# Mutational analysis of a nanobody against a DUF5606 domain-containing protein

The target was a DUF5606 domain-containing protein from Bacteroidota.

Target sequence: MSLDKILSIAGKPGLFRLITQARAGFVAESLLDGKRITVGLRNNVSVLSEIAIYTLDEELPLREVFLKIQVKEKGGKTAISHKSDKLKLEEYFFEVLPNYDEDRVYSSDIKKVVQWYNILHDNGIIDFSENGEEEGSEE

Starting nanobody (VHH), numbered sequentially along the chain: QLQLVESGGGLVQAGGSMRLSCAASGTITHYQLGWHRQAPGKQRELVAKIANTITLYDDSVKGRFTISRDNTKNTVYLQMNSLKVEDTAVYYCAAERLFLAPAEYWGQGTQVTVSS

Predicted structure:
């Protein structure tokens, strides 16, 4: 399962996978409880493969952030919880990505990154090094 | 900095078809693409959005408009069929990222005029 099929939906907990596209919208399935919902134009949706994070150099795709976490954690879940306080989240993220833009990346963003990584890990979505078909095949 | 340039607008009879194109100055693979329109005296409104392979439409254009993208050409399209006088507006292409590294870019717009 590539990040091209994984969604965040504003106001809804966790992550979703795309099931099918319909004329009126699409059907998504929660990675938390397996329930399916219909998503339309009025819903704020983010496709994980299209998310990037601010750094002091270049914007870095979220896939690469997840790969860095995976390397740090030796393929396991994060050592901290997404429920950790702001300072711990920031200290952790600095270890993951020392050049992240601290003025534009908030602790709430870091919380989501940690939470999302662990949701993906719990669902067996762990191959971040090979999600480069569009990147690798072009370059 | 991503630049967007719309083309394909013009005058068309009601019931006709028109295809808008939006050429980007760089890769669009990390962006959600949308078409918005602004009729005279009205607020700009989103009519179609494409996020990766997911397409979404406003009810007023559903079944008549089709958004698509070609990442190899850095281009997004809006195919407009069964045009109505109320579709008359300036159409804007937009590219956005909504989370972690938010960015938003807009084209200059292209006029679509549907005559009765």
């Amino acid at each position: 399962m590539s990040l091209d099929k994984i969604l965040s939906i504003a106001g809804k907990p966790g992550l979703f996978r795309l099931i099918t596209q319909a004329r009126a919208g699409f059907v998504a399935e929660s990675l938390l409880d397996g329930k399916r919902i219909t998503v339309g134009l009025r819903n704020n949706v983010s496709v994980l493969s299209e998310i990037a994070i601010y750094t002091l150099d270049e914007e870095l795709p979220l896939r690469e952030v997840f790969l860095k976490i995976q390397v740090k954690e030796k393929g396991g879940k994060t050592a901290i919880s997404h429920k950790s306080d702001k300072l711990k989240l920031e200290e952790y993220f600095f270890e993951v990505l020392p050049n992240y833009d601290e003025d534009r990346v908030y602790s709430s963003d870091i919380k989501k990154v940690v939470q999302w990584y662990n949701i993906l890990h719990d669902n067996g979505i762990i191959d971040f090094s090979e999600n480069g078909e569009e990147e690798g095949s072009e370059e | 900095q991503l630049q967007l340039v719309e083309s394909g607008g013009g005058l068309v009879q009601a019931g006709g078809s028109m295809r808008l194109s939006c050429a980007a100055s760089g890769t669009i693979t990390h962006y959600q693409l949308g078409w918005h329109r602004q009729a005279p005296g009205k607020q700009r409104e989103l009519v179609a959005k494409i996020a990766n392979t997911i397409t979404l439409y406003d009810d007023s254009v559903k079944g008549r408009f089709t958004i698509s993208r070609d990442n190899t050409k850095n281009t997004v399209y809006l195919q407009m069929n069964s045009l109505k006088v109320e579709d008359t507006a300036v159409y804007y292409c937009a590219a956005e990222r909504l989370f972690l590294a938010p960015a938003e870019y807009w084209g200059q717009g292209t006029q679509v005029t549907v005559s009765s």

All structures and binding outcomes reported here were computed predictions, and none was measured in an experiment.

## 1. P102I

Binder Pro102, in CDR3, lay against target Tyr54 and hydrogen-bonded to it through the backbone. The P102I variant's predicted grip on the target was much looser than that of the starting design, which remained the parent (the best design so far). The variant could not be placed reliably on the target. Proline's ring may have held the loop in a shape that isoleucine did not support.

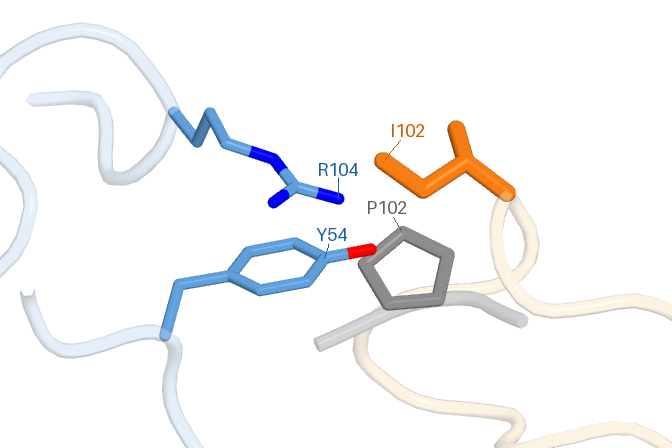
P102I laid onto the parent's pose, with the old side chain in gray, the new one in orange, and target Tyr54 and Arg104 in blue. Each close-up shows one of several predicted models, with close polar atoms joined by dashes; the text goes by what most predictions agree on, which may be fewer bonds.

## 2. P102L

The same binder proline, beside target Tyr54, was changed to leucine. Introducing P102L lowered the predicted affinity, and the parent was kept. Leu102 found no stable partner. Binder Leu98 and Phe99 gained packing, while Leu56, Leu100 and Ala101 lost some, suggesting that the proline helped to position its neighbors.

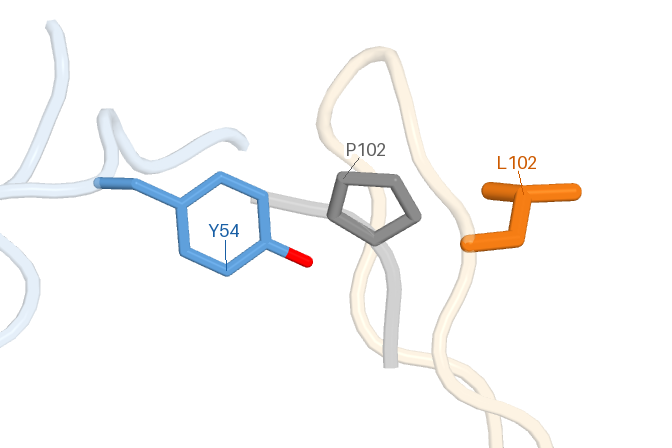
P102L beside target Tyr54.

## 3. I54D

Binder Ile54, in CDR2, nestled among target Leu7, Leu18 and Phe26. With aspartate there, the modelled hold on the target was far looser, and the mutation was dropped. No dependable binding pose emerged. Burying a carboxylate among these nonpolar residues would probably have stripped it of water without offering a compensating partner.

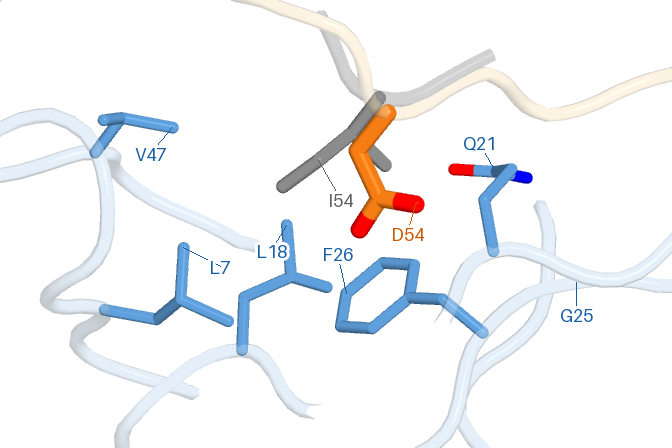
I54D laid onto the parent's pose, near target Leu7, Leu18, Phe26 and Val47.

## 4. L56I

Binder Leu56, in CDR2, rested on target Gly25, Phe26, Gly40 and Leu41. Predicted engagement of the target waned with L56I, so leucine was retained. Ile56 kept the other contacts but no longer reached target Gly25. Because the two side chains are similar in size and hydrophobicity, branching nearer the backbone probably made the fit poorer.

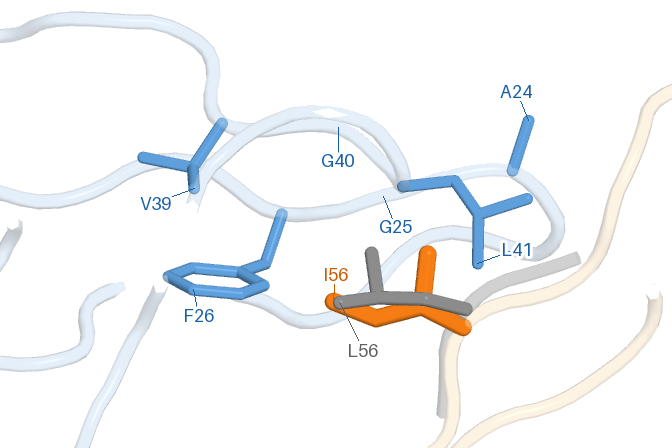
L56I with target Gly25, Phe26, Gly40 and Leu41.

## 5. L100V+P102W

In CDR3, binder Leu100 contacted target Ile51, Ile53, Leu62, Asp109 and Val113, while binder Pro102 met target Tyr54. The effect of L100V+P102W was to lower the computed affinity, and the pair was discarded. The pose was too uncertain to assign contacts. Loss of the proline was a plausible cause, given variants 1 and 2, but the valine's contribution could not be separated.

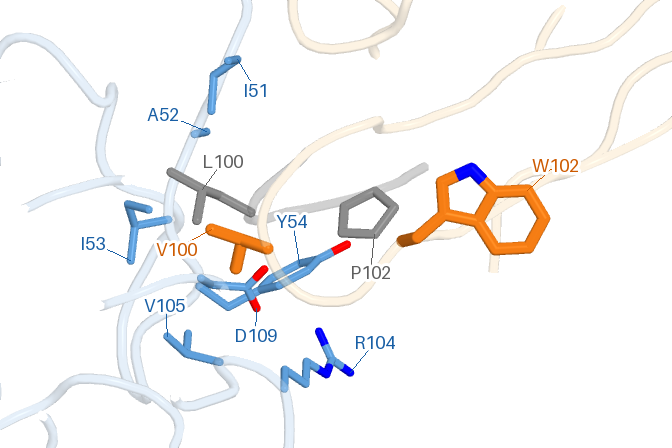
L100V+P102W with target Ile51, Ile53, Tyr54, Arg104 and Asp109.

## 6. Y57W+D58M

In CDR2, binder Tyr57 grazed target Arg23 and Leu41, and binder Asp58 only brushed that leucine. The Y57W+D58M variant was expected to bind more weakly than the parent and was not kept. Its placement on the target was unresolved, and the marginal original contacts did not explain the loss.

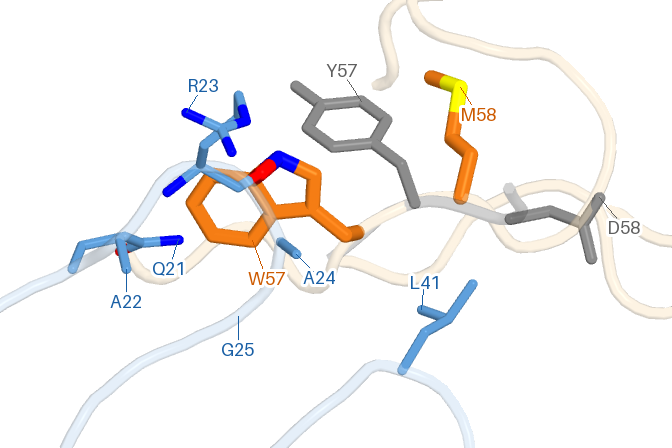
Y57W+D58M near target Gln21, Arg23 and Leu41.

## 7. T55S

Binder Thr55, in CDR2, formed a backbone hydrogen bond with target Gln21. The T55S variant's predicted grip was no tighter or looser than before, and threonine stayed. Ser55 made the same bond, suggesting that threonine's extra methyl group contributed little.

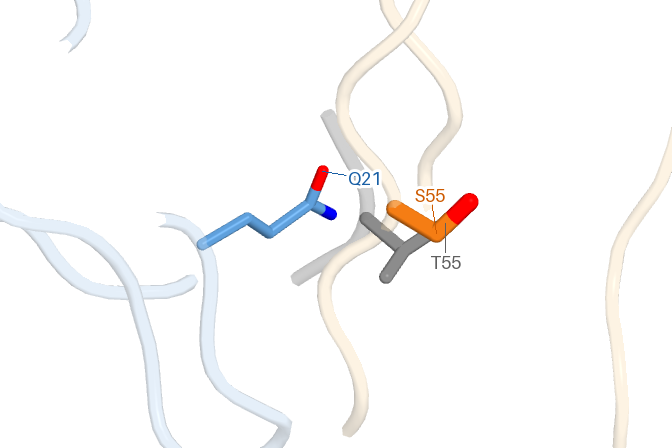
T55S beside target Gln21.

## 8. Y31R+L100I

Binder Tyr31, in CDR1, made glancing contact with target Glu50, and binder Leu100 occupied the largely nonpolar patch around target Ile51, Ile53 and Val113. Introducing Y31R+L100I lowered the modelled affinity, leaving the parent in place. Without a reliable pose, the loss could not be traced to either the new CDR1 charge or the altered branching in CDR3.

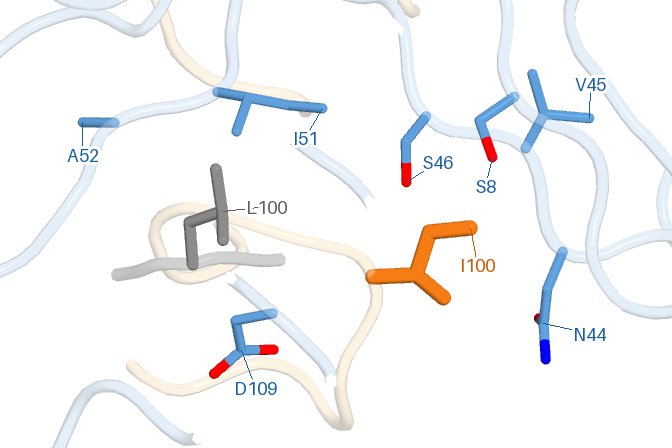
L100I, with the variant laid onto the parent's pose, near target Ser46, Ile51, Ala52 and Asp109.

## 9. N52G+L98P

Binder Asn52, in CDR2, touched target Asp4 and Val47, and its backbone hydrogen-bonded to target Glu50. Binder Leu98, in CDR3, skimmed target Val45 and Ser46. With N52G+L98P, the predicted hold on the target was tighter, and this variant became the parent.

Gly52 kept the backbone bond, while Pro98 lay lightly against target Ser46, Glu50 and Ile51. These contacts did not account for the gain. Glycine may have eased a turn, or proline may have stiffened CDR3, but neither was tested alone.

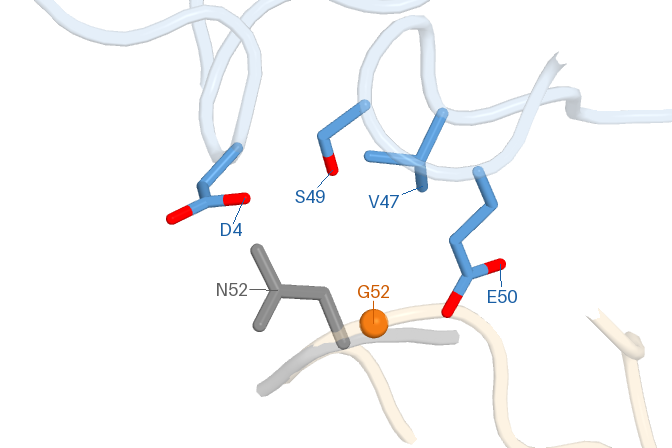
N52G with target Asp4, Val47, Ser49 and Glu50.

## 10. R97L+L100W

Binder Arg97, in CDR3, formed a salt bridge with target Glu59, and binder Leu100 now leaned on target Ile53 and Tyr54. Computed engagement of the target weakened with R97L+L100W, and neither mutation was carried forward.

Leu97 met target Tyr54. Trp100 spread across target Ile51 through Tyr54 and Asp109, hydrogen-bonding to the target backbone at Ala52. The salt bridge disappeared, however, as did the bond from binder Gly52 to target Glu50. The added packing apparently could not offset these losses or the cost of accommodating a large ring.

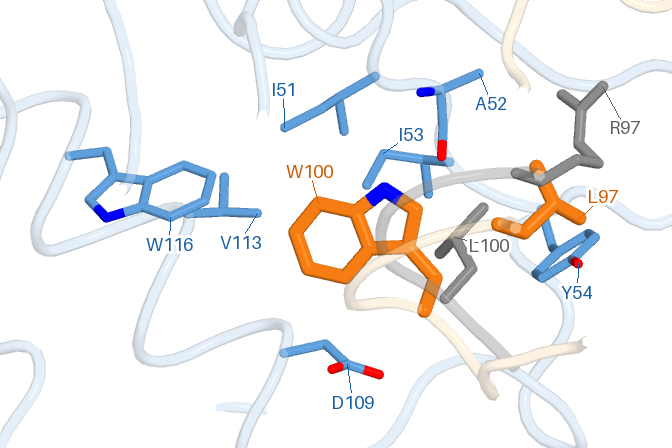
R97L+L100W with target Ile51, Ala52, Ile53, Tyr54 and Asp109.

## 11. F99L

Binder Phe99, in CDR3, sat against target Ile51, Ile53, Lys112 and Trp116. F99L left the predicted affinity about the same, and phenylalanine was retained. Leu99 contacted target Ser46, Ile51 and Trp116, while binder Leu100 gained contact with target Leu62. The site seemed to accept a smaller hydrophobic side chain through local repacking.

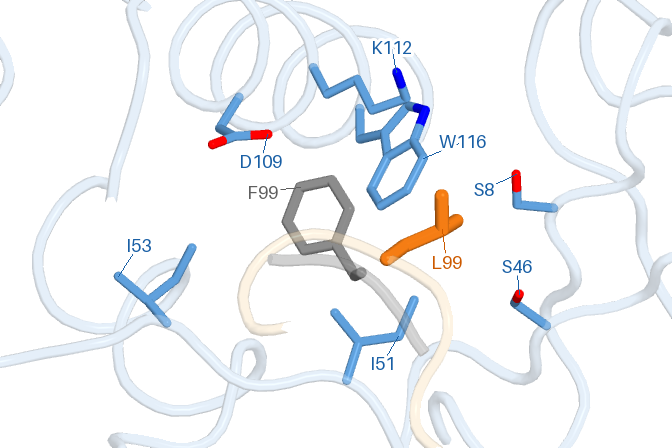
F99L among target Ser46, Ile51, Ile53, Lys112 and Trp116.

## 12. D58L+P98T

Binder Asp58 scarcely reached target Leu41, and binder Pro98 had only faint contact with target Ser46, Glu50 and Ile51. The D58L+P98T variant was expected to bind about as tightly as the parent and did not replace it. Leu58 packed against target Leu41, and Thr98 hydrogen-bonded to target Ser46. Either these new contacts were worth little or the mutations offset each other.

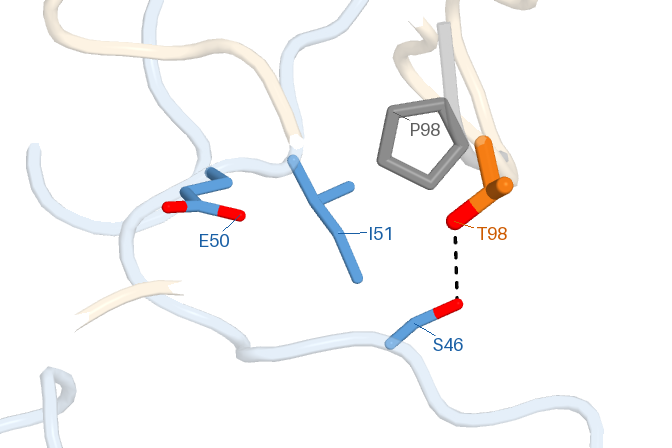
P98T with target Ser46, Glu50 and Ile51.

## 13. L100G

This mutation removed the side chain of binder Leu100, which lay on target Ile53 and Tyr54. The L100G variant's predicted grip was much tighter than before, and it became the parent.

Gly100 itself only brushed target Tyr54, Arg104 and Asp109, but neighboring binder Ala101 gained a backbone-to-backbone hydrogen bond with target Arg104. Glycine's small size and conformational freedom probably let the loop settle where the backbones could pair, an arrangement apparently worth more than the leucine's packing.

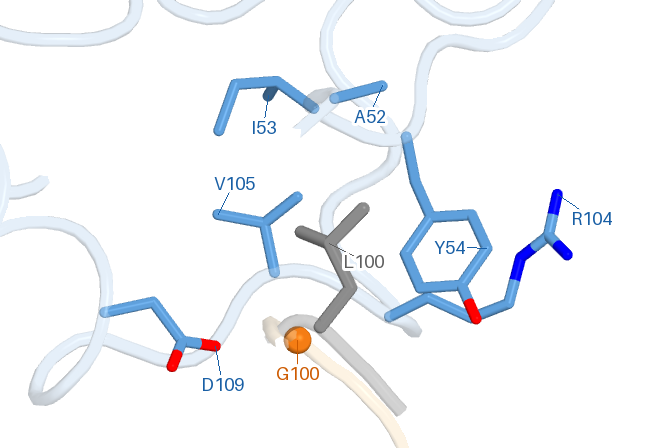
L100G with target Ile53, Tyr54, Arg104 and Asp109.

## 14. G100W+A101W

Binder Gly100 made only light contact around target Tyr54. Binder Ala101 rested on target Arg104 and used its backbone to hydrogen-bond to both of these target residues. The effect of G100W+A101W was a large fall in computed affinity, and the parent was kept.

Trp100 reached target Ile51, Ile53, Asp109, Lys112, Val113 and Trp116. Trp101 lay on target Tyr54 and Arg104 but lacked the backbone bonds. Binder Gln32 also lost its bond to target Ser46, and binder Phe99 its contact with target Val113. Together, the bulky rings probably forced the loop out of its hydrogen-bonded arrangement.

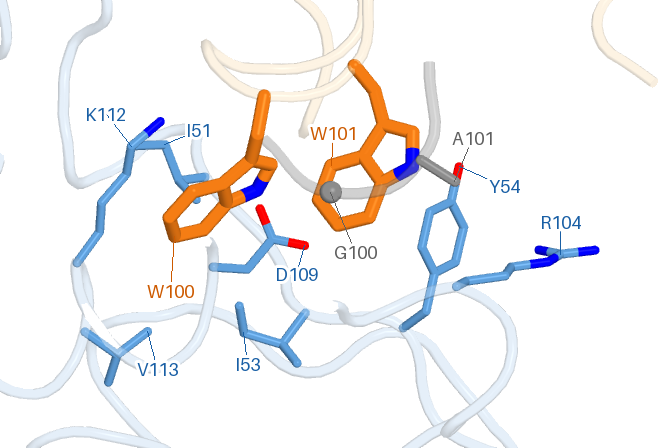
G100W+A101W, with the parent laid onto the new pose, near target Ile53, Tyr54, Arg104 and Val113.

## 15. L56K

Binder Leu56 covered the surface formed by target Gly25, Phe26, Gly40 and Leu41. With lysine there, the modelled hold was far looser, and the mutation was rejected. Lys56 hydrogen-bonded to the target backbone at Leu41 and Asn43 but packed only against Leu41. A salt bridge between binder Asp58 and target Arg42 was also lost. The new polar bonds were probably a poor exchange for hydrophobic coverage of target Phe26.

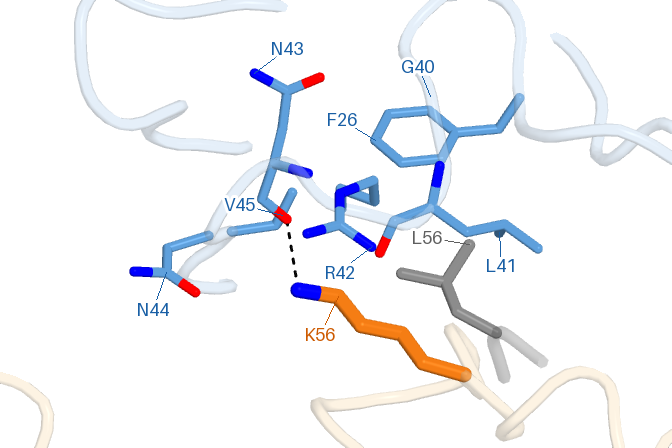
L56K with target Phe26, Leu41, Arg42 and Asn43.

## 16. H30V+A101L

Binder His30, in CDR1, touched target Ala52 and hydrogen-bonded to the backbone of target Glu50. The backbone of binder Ala101 was bonded to target Tyr54 and Arg104. Predicted engagement waned with H30V+A101L, so both original residues stayed. Val30 made only slight contacts and could not replace histidine's hydrogen bond. Leu101 held on to target Arg104 but lost the Tyr54 bond. Either missing bond could have contributed to the decline.

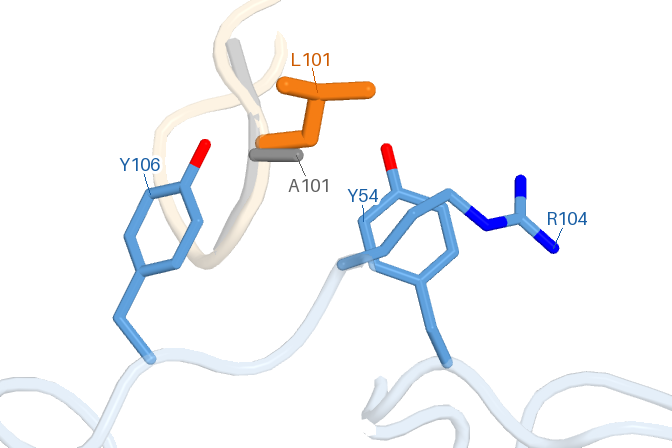
A101L with target Tyr54, Arg104 and Tyr106.

## 17. T55P+L56F

The backbone of binder Thr55 was bonded to target Gln21, and binder Leu56 lay across target Gly25, Phe26, Gly40 and Leu41. The T55P+L56F variant was expected to bind more tightly than the parent and replaced it.

Pro55 exchanged the hydrogen bond for packing against target Phe26. Phe56 contacted target Phe26, Gly40 and Leu41 and extended to Val39 and Val45, although binder Ile54 lost contact with target Leu7. Broader nonpolar coverage was a likely reason for the gain, but the share of each mutation was unknown.

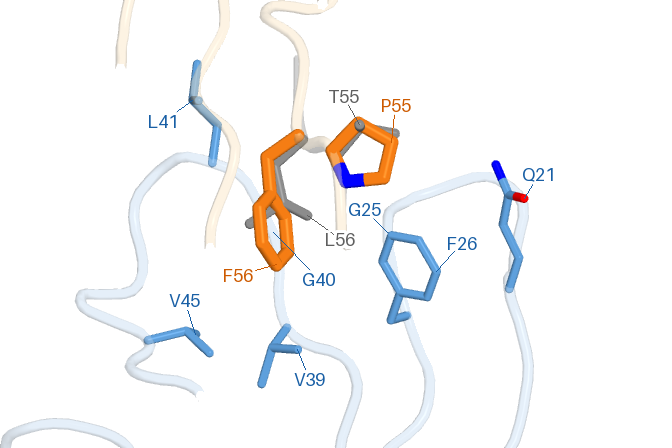
T55P+L56F with target Gln21, Phe26, Val39, Leu41 and Val45.

## Final design and interface preferences

The best design carried N52G+T55P+L56F+L98P+L100G. Its interface was modelled with confidence, and its predicted binding was far stronger than that of the starting nanobody.

Final sequence: QLQLVESGGGLVQAGGSMRLSCAASGTITHYQLGWHRQAPGKQRELVAKIAGTIPFYDDSVKGRFTISRDNTKNTVYLQMNSLKVEDTAVYYCAAERPFGAPAEYWGQGTQVTVSS

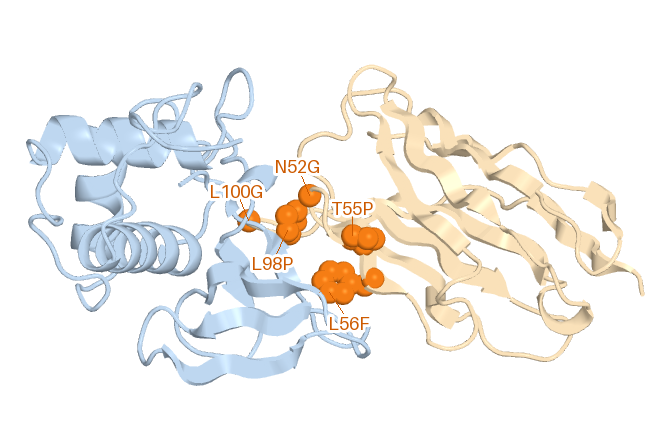
The final complex, with the target in pale blue, the binder in pale orange and side chains that differ from the start as orange spheres.

In CDR2, the predictions favored hydrophobic side chains over the target strands: Ile54 against target Leu18, Phe26 and Val47, and the Pro55 and Phe56 pair around target Phe26, with Phe56 also covering Val39 through Leu41 and Val45. Shape appeared to matter as well, since isoleucine at 56 fared worse than leucine.

In CDR3, they favored a hydrophobic residue at 99, either phenylalanine or leucine when compared, against target Ile51 and Trp116. Small residues suited the next positions, with Gly100 apparently letting the Ala101 backbone pair with target Arg104. Binder Pro102 was best left in place, and Pro98 improved the design in combination with Gly52 of CDR2.

Polar contacts surrounded this packing. Binder Arg69 and Arg97 formed salt bridges with target Glu50 and Glu59, respectively, and binder His30, Gln32, Lys49 and Lys62 hydrogen-bonded to the target backbone, although none was tested alone. The predictions argued against charged residues at binder positions 54 and 56, and against added bulk at 100 and 101, where extra packing came with lost backbone hydrogen bonds.